Replacements in a helical minibinder against an acyl carrier protein

The target, acyl carrier protein from Pseudobdellovibrionaceae: MNQYSTQVVDIVNNILHEKFEVPKDALVPTANLKEDLQLDSLDFVDMFILLEQETGKNPQNVDFMKIKNLGDIYQLVSELTVQETVN

The starting binder, 93 residues long: SDDEIDEKLDEIYNLVKKFKFKDKSIKKLLLDIIEIIKKAKGKRKKRRRYIKILKAFIRFLIRMLRKAKDNGNNEYDDDLAFLDELEKAVDEI

In silico complex, binder last:
């Protein structure tokens, strides 16, 4: 079950659908970014650039080797949006 | 020309390959991206777009490591300094 906020899911899914032409029905947390969504290394890094533009936030400590599935992206973006809401 | 771009891409590839990144995932991604750009030889519009993405990613990385440094994490200072120089080299393409 997806436990990420609607805002997080919408930000990520909109980028993947609109910019990388991923069909909406393929956008599930268990989808492998490379194998299921067919993102190569250029698409992968471009996605992070676009996420920074959309959120206005740059991550401090990303282990790019551990980001495999769409759920991993949801987790990253969730952490960025939580940082902004803290006093 | 394509040959001049390939020479600069080879130079940049070797610089990245020789550098001992603290963050190994940055090294892997940079090498992967440069290979993708080299494989796009002959597709000039596509190659130019890919080079723009490489430049933007290097700037993204600089921002990320500078933020970590500003927050007191100095373990990536050498990576940051290398990326600053790499940005200049890539901008020449």
């Amino acid at each position: 079950m997806n436990q990420y906020s609607t805002q997080v899911v919408d930000i990520v899914n909109n980028i993947l659908h609109e910019k990388f032409e991923v069909p909406k029905d393929a956008l599930v947390p268990t989808a492998n970014l490379k194998e299921d969504l067919q993102l190569d290394s250029l698409d992968f890094v471009d996605m992070f650039i676009l996420l920074e533009q959309e959120t206005g936030k740059n991550p401090q400590n990303v282990d790019f080797m551990k980001i495999k599935n769409l759920g991993d992206i949801y987790q990253l973006v969730s952490e960025l949006t939580v940082q902004e809401t803290v006093n | 020309s394509d040959d001049e771009i390939d020479e600069k891409l080879d130079e940049i590839y070797n610089l990245v390959k020789k550098f001992k990144f603290k963050d190994k995932s940055i090294k892997k991604l940079l090498l992967d991206i440069i290979e993708i750009i080299k494989k796009a030889k002959g597709k000039r519009k596509k190659r130019r777009r890919y080079i723009k993405i490489l430049k933007a990613f290097i700037r993204f990385l600089i921002r990320m490591l500078r933020k970590a440094k500003d927050n007191g994490n100095n373990e990536y200072d050498d990576d940051l300094a290398f990326l600053d120089e790499l940005e200049k080299a890539v901008d020449e393409i």

The site on the target runs from Asp40 to Met65. Its helical parts offer hydrophobic side chains (Leu42, Phe44, Val45, Phe48, Ile49, Phe64 and Met65) alongside Ser41 and the acidic Asp43, Asp46 and Glu52, and a loop spans Asn58 to Asp63. The binder meets this surface with its second and third helices. All structures and changes in binding described here come from computation, not from measurement. Each mutant is made from the working design, the best so far, and compared with it.

The first mutant combines S25Y, R63Y and K67N. In the starting binder, Ser25 rests on target Phe64 and Met65, Arg63 forms a salt bridge with target Glu52, and Lys67 hydrogen-bonds to the backbone of target Asn58 while touching Gln60. The mutant is a far poorer predicted binder. It has no reliable placement on the target, so its contacts cannot be read. Added bulk at 25 and the loss of a charge pair at 63 are both possible causes.

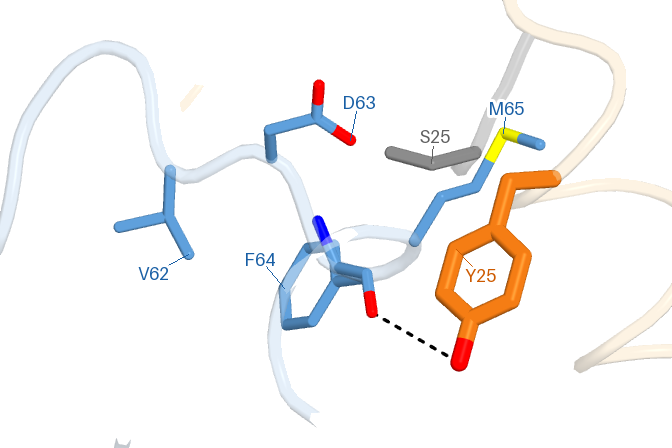
Binder replacement S25Y near target Val62, Asp63, Phe64 and Met65, with the old side chain in gray, the new one in orange and target residues in blue. Throughout, dashed lines are the polar contacts of just the one model drawn; the text counts only contacts that most of the models share.

I53W and A56K alter helix 3, where Ile53 lies against target Leu42 and Asp46, and Ala56 against target Ile49. The pair underperforms badly in silico. Both keep those partners, and Lys56 adds a salt bridge to target Asp46, but binder Leu29 leaves target Phe44 and Val45, and binder Asp32 loses its hydrogen bond to target Ser41. The larger side chains may lever helix 2 away, at a cost the new charge pair does not cover.

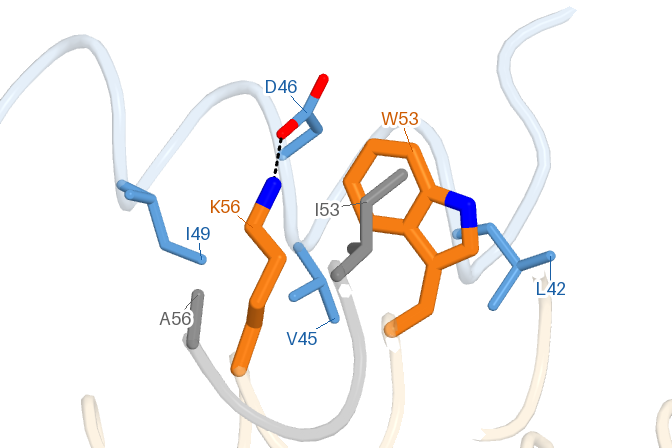
Binder replacements I53W and A56K beside target Leu42, Val45, Asp46 and Ile49.

Next come K28I, F57V and R63T. Binder Lys28 has no steady partner, Phe57 covers target Val45 and Phe64, and Arg63 pairs with target Glu52. The combination is predicted to be severely damaging, and the binding mode becomes uncertain. Valine has much less reach than phenylalanine and threonine has no charge, so a hydrophobic contact and a salt bridge are probably given up together.

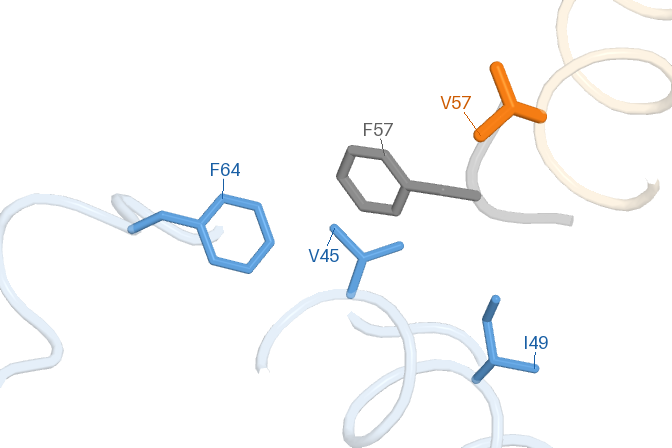
Binder replacement F57V with target Val45, Ile49 and Phe64.

L29I and F60L change two hydrophobic binder residues: Leu29 touches target Phe44, Val45 and Phe64, and Phe60 touches target Phe48, Glu52 and Pro59. They are predicted to destabilize the complex greatly. Ile29 keeps only Phe64, and Leu60 merely grazes target Glu52, Asn58 and Pro59. Binder Leu61 and Met64 also lose contacts. Leucine may be too small to fill the space the aromatic ring occupied.

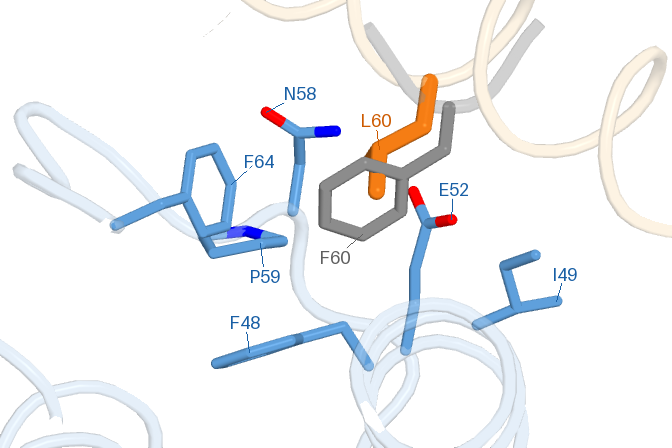
Binder replacement F60L among target Phe48, Ile49, Glu52, Asn58, Pro59 and Phe64.

R63W replaces the binder's partner for target Glu52, while A68S changes an alanine that just brushes target Gln60. This mutant is a much poorer predicted binder, with no dependable docked arrangement. Tryptophan cannot complement a carboxylate's charge as arginine does, which makes it the likelier cause, although the serine's share is unknown.

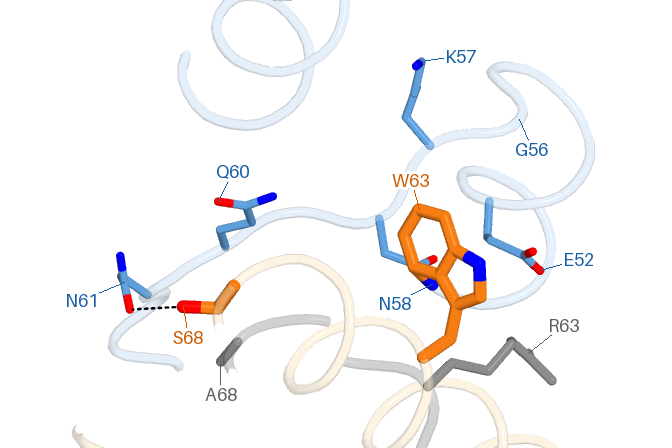
Binder replacements R63W and A68S near target Glu52, Asn58, Gln60 and Asn61.

K28R and A56S involve binder Lys28, which makes no lasting target contact, and Ala56, which touches target Ile49. Both are predicted to be tolerated, with essentially no change, and the working design stays as it is. Arg28 also finds no partner, and Ser56 still meets Ile49. A small polar side chain apparently serves as well as alanine there.

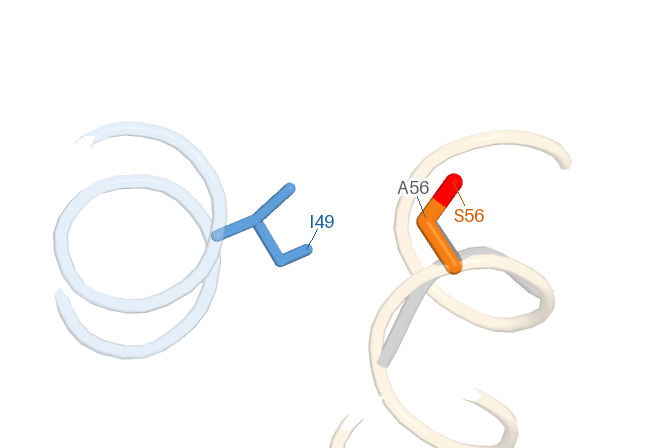
Binder replacement A56S next to target Ile49.

The following mutant carries L29I, I33V and K67N. Binder Leu29 sits on target Phe44, Val45 and Phe64, Ile33 on target Leu42 and Val45, and Lys67 on target Asn58 and Gln60. It outperforms the starting binder in silico and becomes the working design. Ile29 trades Phe64 for target Ser41, Val33 adds Ser41, and Asn67 preserves the lysine's contacts, including the backbone hydrogen bond. Binder Ser25 gains a hydrogen bond to the backbone of target Phe64, while binder Asp32 loses its bond to Ser41. The compact side chains may let helix 2 settle better. L29I and K67N each appeared in a much weaker predicted binder earlier, so their companions evidently matter.

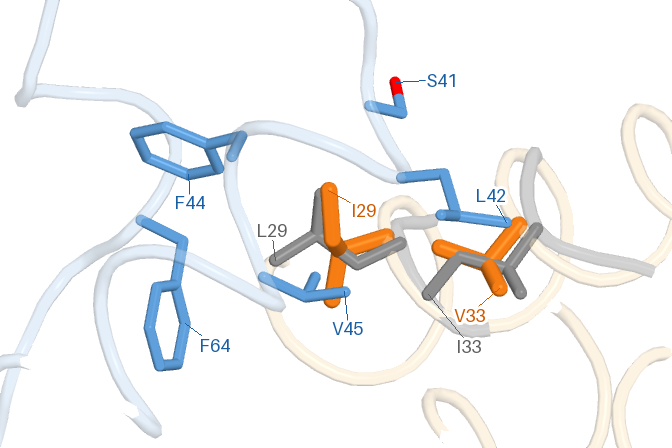
Binder replacements L29I and I33V facing target Ser41, Leu42, Phe44, Val45 and Phe64.

Y50G and A56E are applied to this design, in which Tyr50 leans on target Leu42 and Ala56 on target Ile49. Together they are predicted to be advantageous, and both are carried into the working design. Gly50 hardly reaches Leu42, and Glu56 keeps Ile49 but sits near the like charge of target Asp46. Those local contacts do not explain the gain. It may come from a shift elsewhere, since binder Ile29 now reaches target Phe64 and binder Arg49 gains a salt bridge to target Asp43.

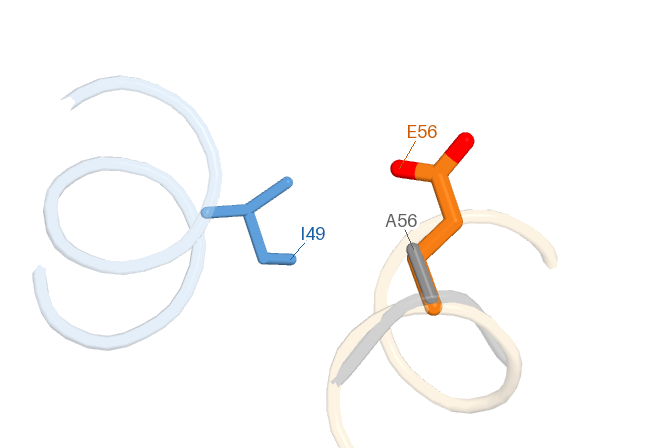
Binder replacement A56E beside target Ile49.

K18A changes a helix 1 lysine with no steady target contact, and I36D changes an isoleucine lying across target Asp40, Ser41 and Leu42. The mutant performs about the same in silico and is not adopted. Ala18 has no partner either. Asp36 hydrogen-bonds to Ser41, which may offset its closeness to the negative Asp40, and binder Ile37 takes over a contact with Leu42 from binder Val33.

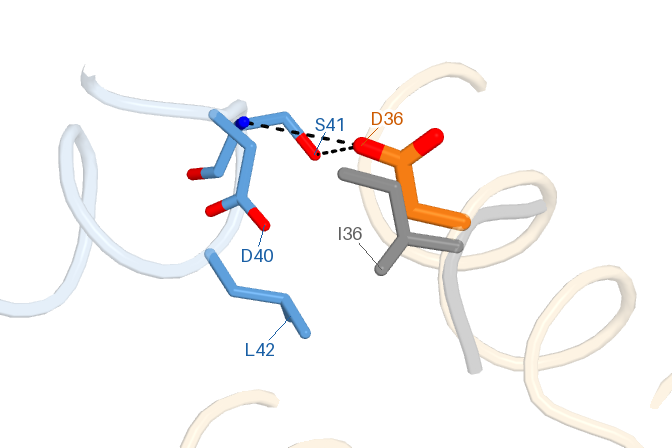
Binder replacement I36D with target Asp40, Ser41 and Leu42.

I53W, L61I and R63W all fall in helix 3, where Ile53 touches target Leu42 and Asp46, Leu61 touches target Phe64, and Arg63 pairs with target Glu52. The set is predicted to destabilize the complex severely, and the model offers no trustworthy pose. Each tryptophan has already appeared in a heavy predicted loss, so little can be concluded about Ile61.

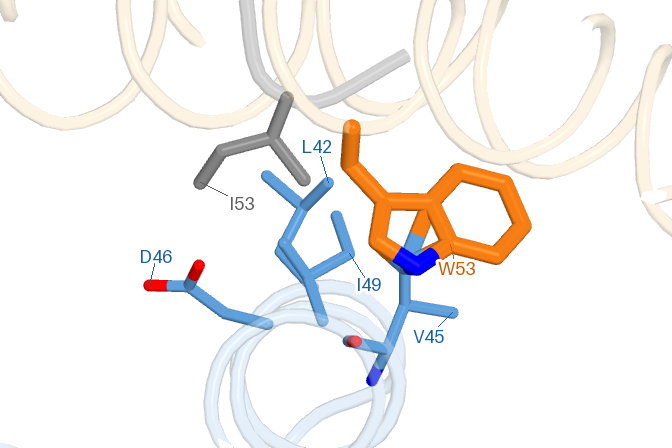
Binder replacement I53W near target Leu42, Val45, Asp46 and Ile49.

I36D returns with F19H and I37V. Of the three original binder residues, only Ile36 has steady contacts, with target Asp40, Ser41 and Leu42. Predicted binding is about level, and the working design is unchanged. His19 makes no lasting contact and Val37 only skims Leu42. Asp36 again hydrogen-bonds to Ser41 near Asp40, and here also touches Leu42. This edge of the site seems to accept polar bonding in place of hydrophobic packing.

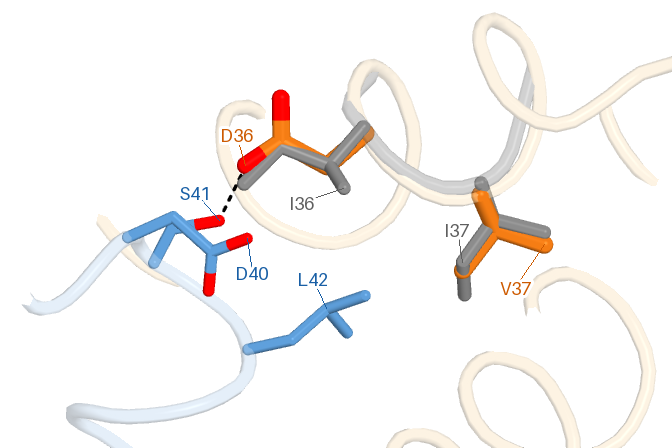
Binder replacements I36D and I37V alongside target Asp40, Ser41 and Leu42.

S25T and F60W each enlarge a binder side chain. Ser25 now touches target Asp63, Phe64 and Met65 and bonds to the Phe64 backbone, while Phe60 lies on target Phe48, Glu52 and Pro59. The result is a far poorer predicted binder. Trp60 adds target Ile49, Phe64 and a hydrogen bond to the Phe48 backbone, but Thr25 loses Asp63 and the serine's hydrogen bond, and binder Ile29 leaves target Val45. Either the branched threonine or the wider ring could be unseating helix 2.

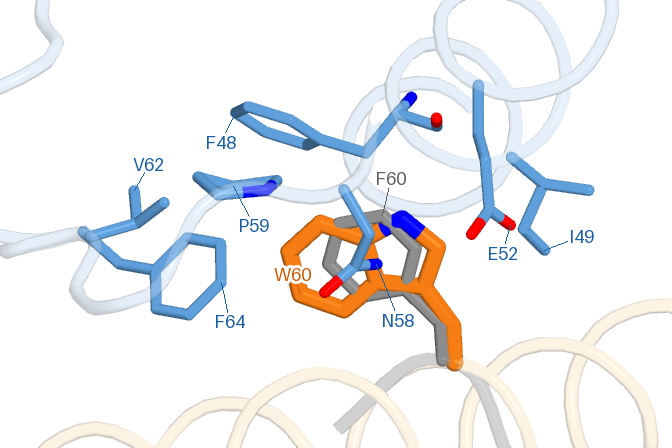
Binder replacement F60W surrounded by target Phe48, Ile49, Glu52, Asn58, Pro59, Val62 and Phe64.

In the mutant with L61F and A68S, the old binder residues touch target Phe64 and Gln60, respectively. It underperforms by a wide margin in silico. Phe61 still meets Phe64, and Ser68 only brushes target Asn61. Binder Phe57 and Phe60 gain contacts, yet binder Ser25 loses its hydrogen bond and target Asp63, and binder Ile29 loses target Phe44. An extra ring may crowd the area around Phe64 that both helices share.

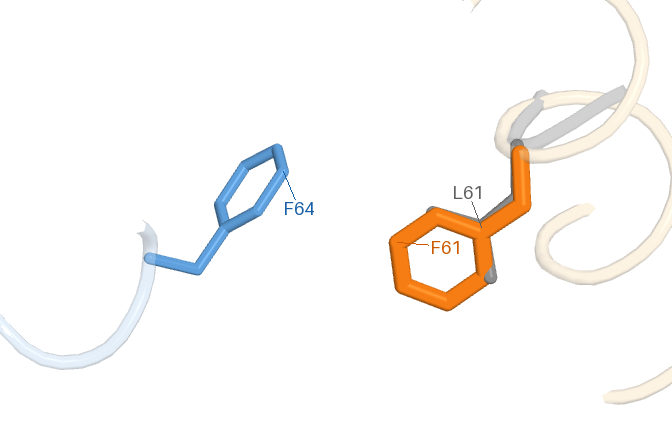
Binder replacement L61F against target Phe64.

S25I replaces the serine bonded to the backbone of target Phe64, and E56V the glutamate that touches target Ile49 near Asp46. The two are predicted to be very damaging. Val56 keeps Ile49 without the charge repulsion, and Ile25 touches Phe64 and target Met65 but has no hydroxyl for the bond. Binder Lys28 loses Met65, Ile29 loses target Val45, and Arg49 loses target Asp43. A restored bond from binder Asp32 to target Ser41 apparently does not compensate.

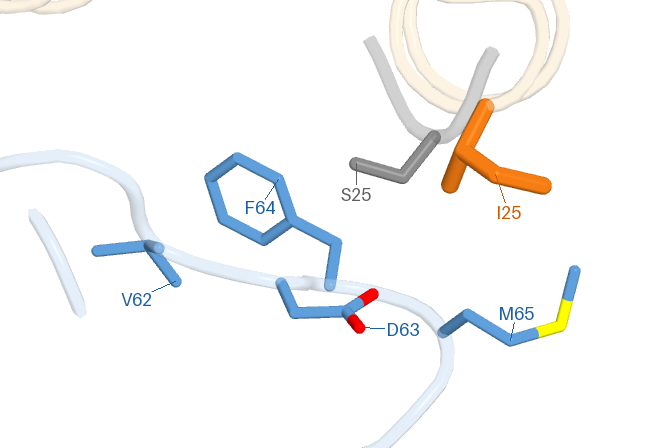
Binder replacement S25I near target Val62, Asp63, Phe64 and Met65.

S25A, K28A and L61P act on one patch: binder Ser25 contacts target Asp63 to Met65, Lys28 now contacts Met65, and Leu61 contacts Phe64. A large destabilization of the complex is predicted. Ala25 retains only Met65, Ala28 and Pro61 have no steady partners, and binder Ile29 leaves target Phe44 and Val45. Besides thinning this patch, the proline probably distorts helix 3, since it lacks a backbone amide hydrogen.

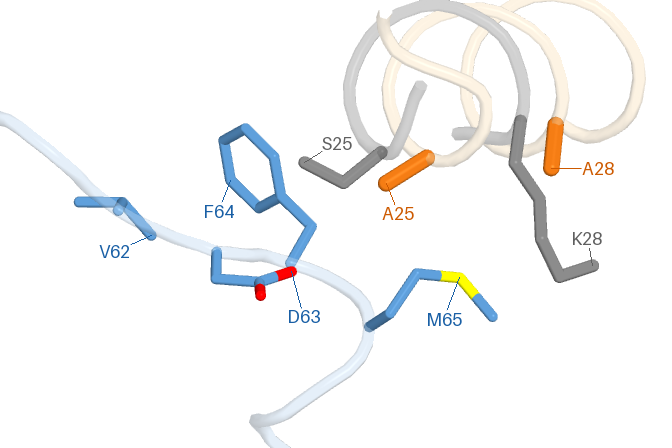
Binder replacements S25A and K28A by target Val62, Asp63, Phe64 and Met65.

K46R changes a binder lysine without a steady partner, and F57Y adds a hydroxyl to the ring covering target Val45 and Phe64. The mutant is a poorer predicted binder. Arg46 forms a salt bridge with target Asp40, but Tyr57 holds only Val45. Binder Ser25 loses its hydrogen bond, and binder Ile29 loses Val45. The hydroxyl may fit badly in this hydrophobic center.

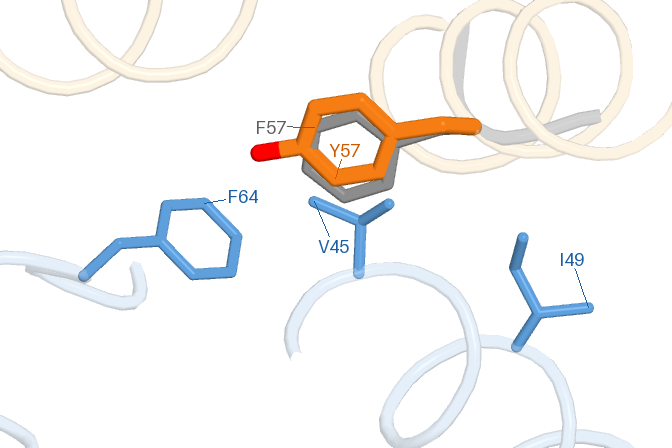
Binder replacement F57Y facing target Val45, Ile49 and Phe64.

K24F, I53L and M64L are tried together. Binder Lys24 grazes target Met65, and Ile53 meets target Leu42 and Asp46. Binder Met64 lies along target Pro59, Gln60, Val62 and Phe64, with a backbone hydrogen bond to Asn58. In silico, the mutant underperforms heavily. Phe24 finds no partner, Leu53 keeps both of the isoleucine's, and Leu64 retains only Pro59 and Phe64. Binder Ser25 again loses its hydrogen bond. Branched leucine may follow the target's loop less well than flexible methionine.

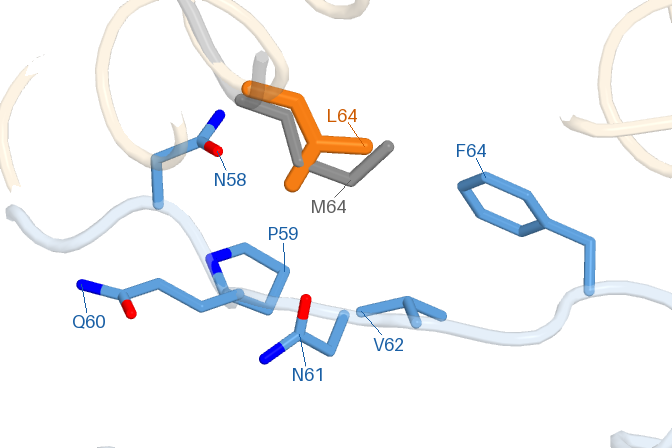
Binder replacement M64L along target Asn58 to Val62 and Phe64.

I36T, R49Y and F60Y replace binder Ile36, on target Asp40 to Leu42, Arg49, salt-bridged to target Asp43 and Asp46, and Phe60, on target Phe48, Glu52 and Pro59. The trio is predicted to be tolerated, with no clear gain, and is not kept. Thr36 holds Leu42, Tyr49 hydrogen-bonds to Asp46, and Tyr60 keeps the ring's partners while adding target Ile49. Binder Glu56 moves off Ile49 and Asp46. Tyrosine's similar ring size plausibly preserves the fit at 60.

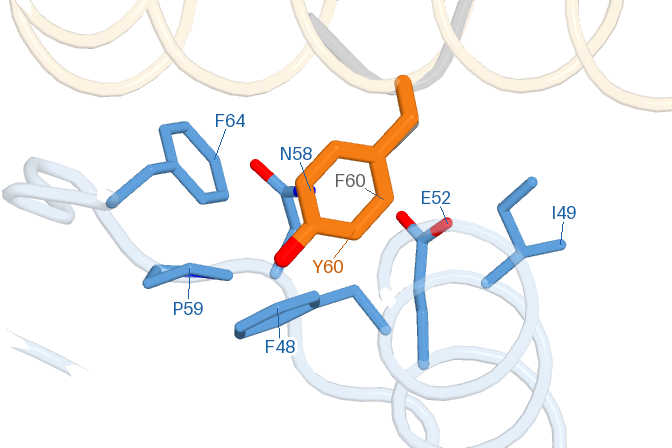
Binder replacement F60Y among target Phe48, Ile49, Glu52, Asn58, Pro59 and Phe64.

The best design carries L29I, I33V, Y50G, A56E and K67N. It is a far better predicted binder than the start, and its interface is modelled with confidence.

Its sequence: SDDEIDEKLDEIYNLVKKFKFKDKSIKKILLDVIEIIKKAKGKRKKRRRGIKILKEFIRFLIRMLRNAKDNGNNEYDDDLAFLDELEKAVDEI

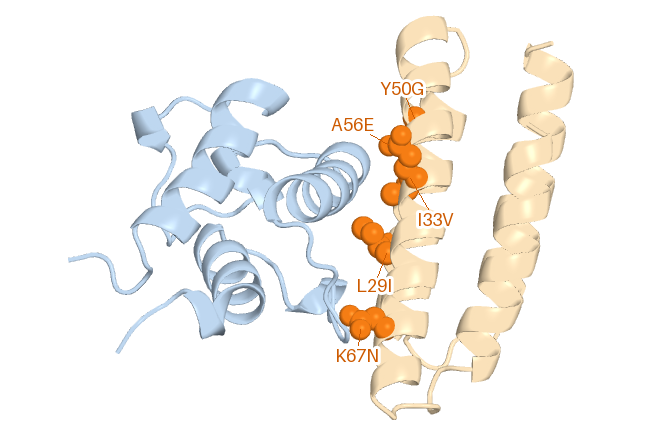
The whole final complex, with the target in pale blue, the binder in pale orange and the side chains that differ from the start as orange spheres.

The predictions favor a closely fitted hydrophobic center, although no replacement was tested alone. On the binder, that means compact Ile29 and Val33 over target Ser41 to Val45, Ile53 on target Leu42, and Phe57 and Leu61 around target Phe64. Binder position 60 suits phenylalanine or tyrosine against target Phe48 and Pro59, and position 64 suits methionine along the target's loop.

Around that center, the predictions favor binder Ser25 bonded to the backbone of target Phe64, Arg63 paired with target Glu52, and Asn67 bonded to the backbone of target Asn58. Every mutant that replaces Ser25 or Arg63 is a much poorer predicted binder. Binder positions 36 and 49 are more forgiving, and 56 accepts alanine, serine or glutamate. The changes to avoid, on this evidence, are tryptophan at 53, 60 or 63, smaller aliphatic side chains at 57 or 60, tyrosine at 57, and phenylalanine or proline at 61. A new salt bridge or extra packing does not appear to pay when it comes with helix 2 losing its hold on target Phe44, Val45 or Phe64.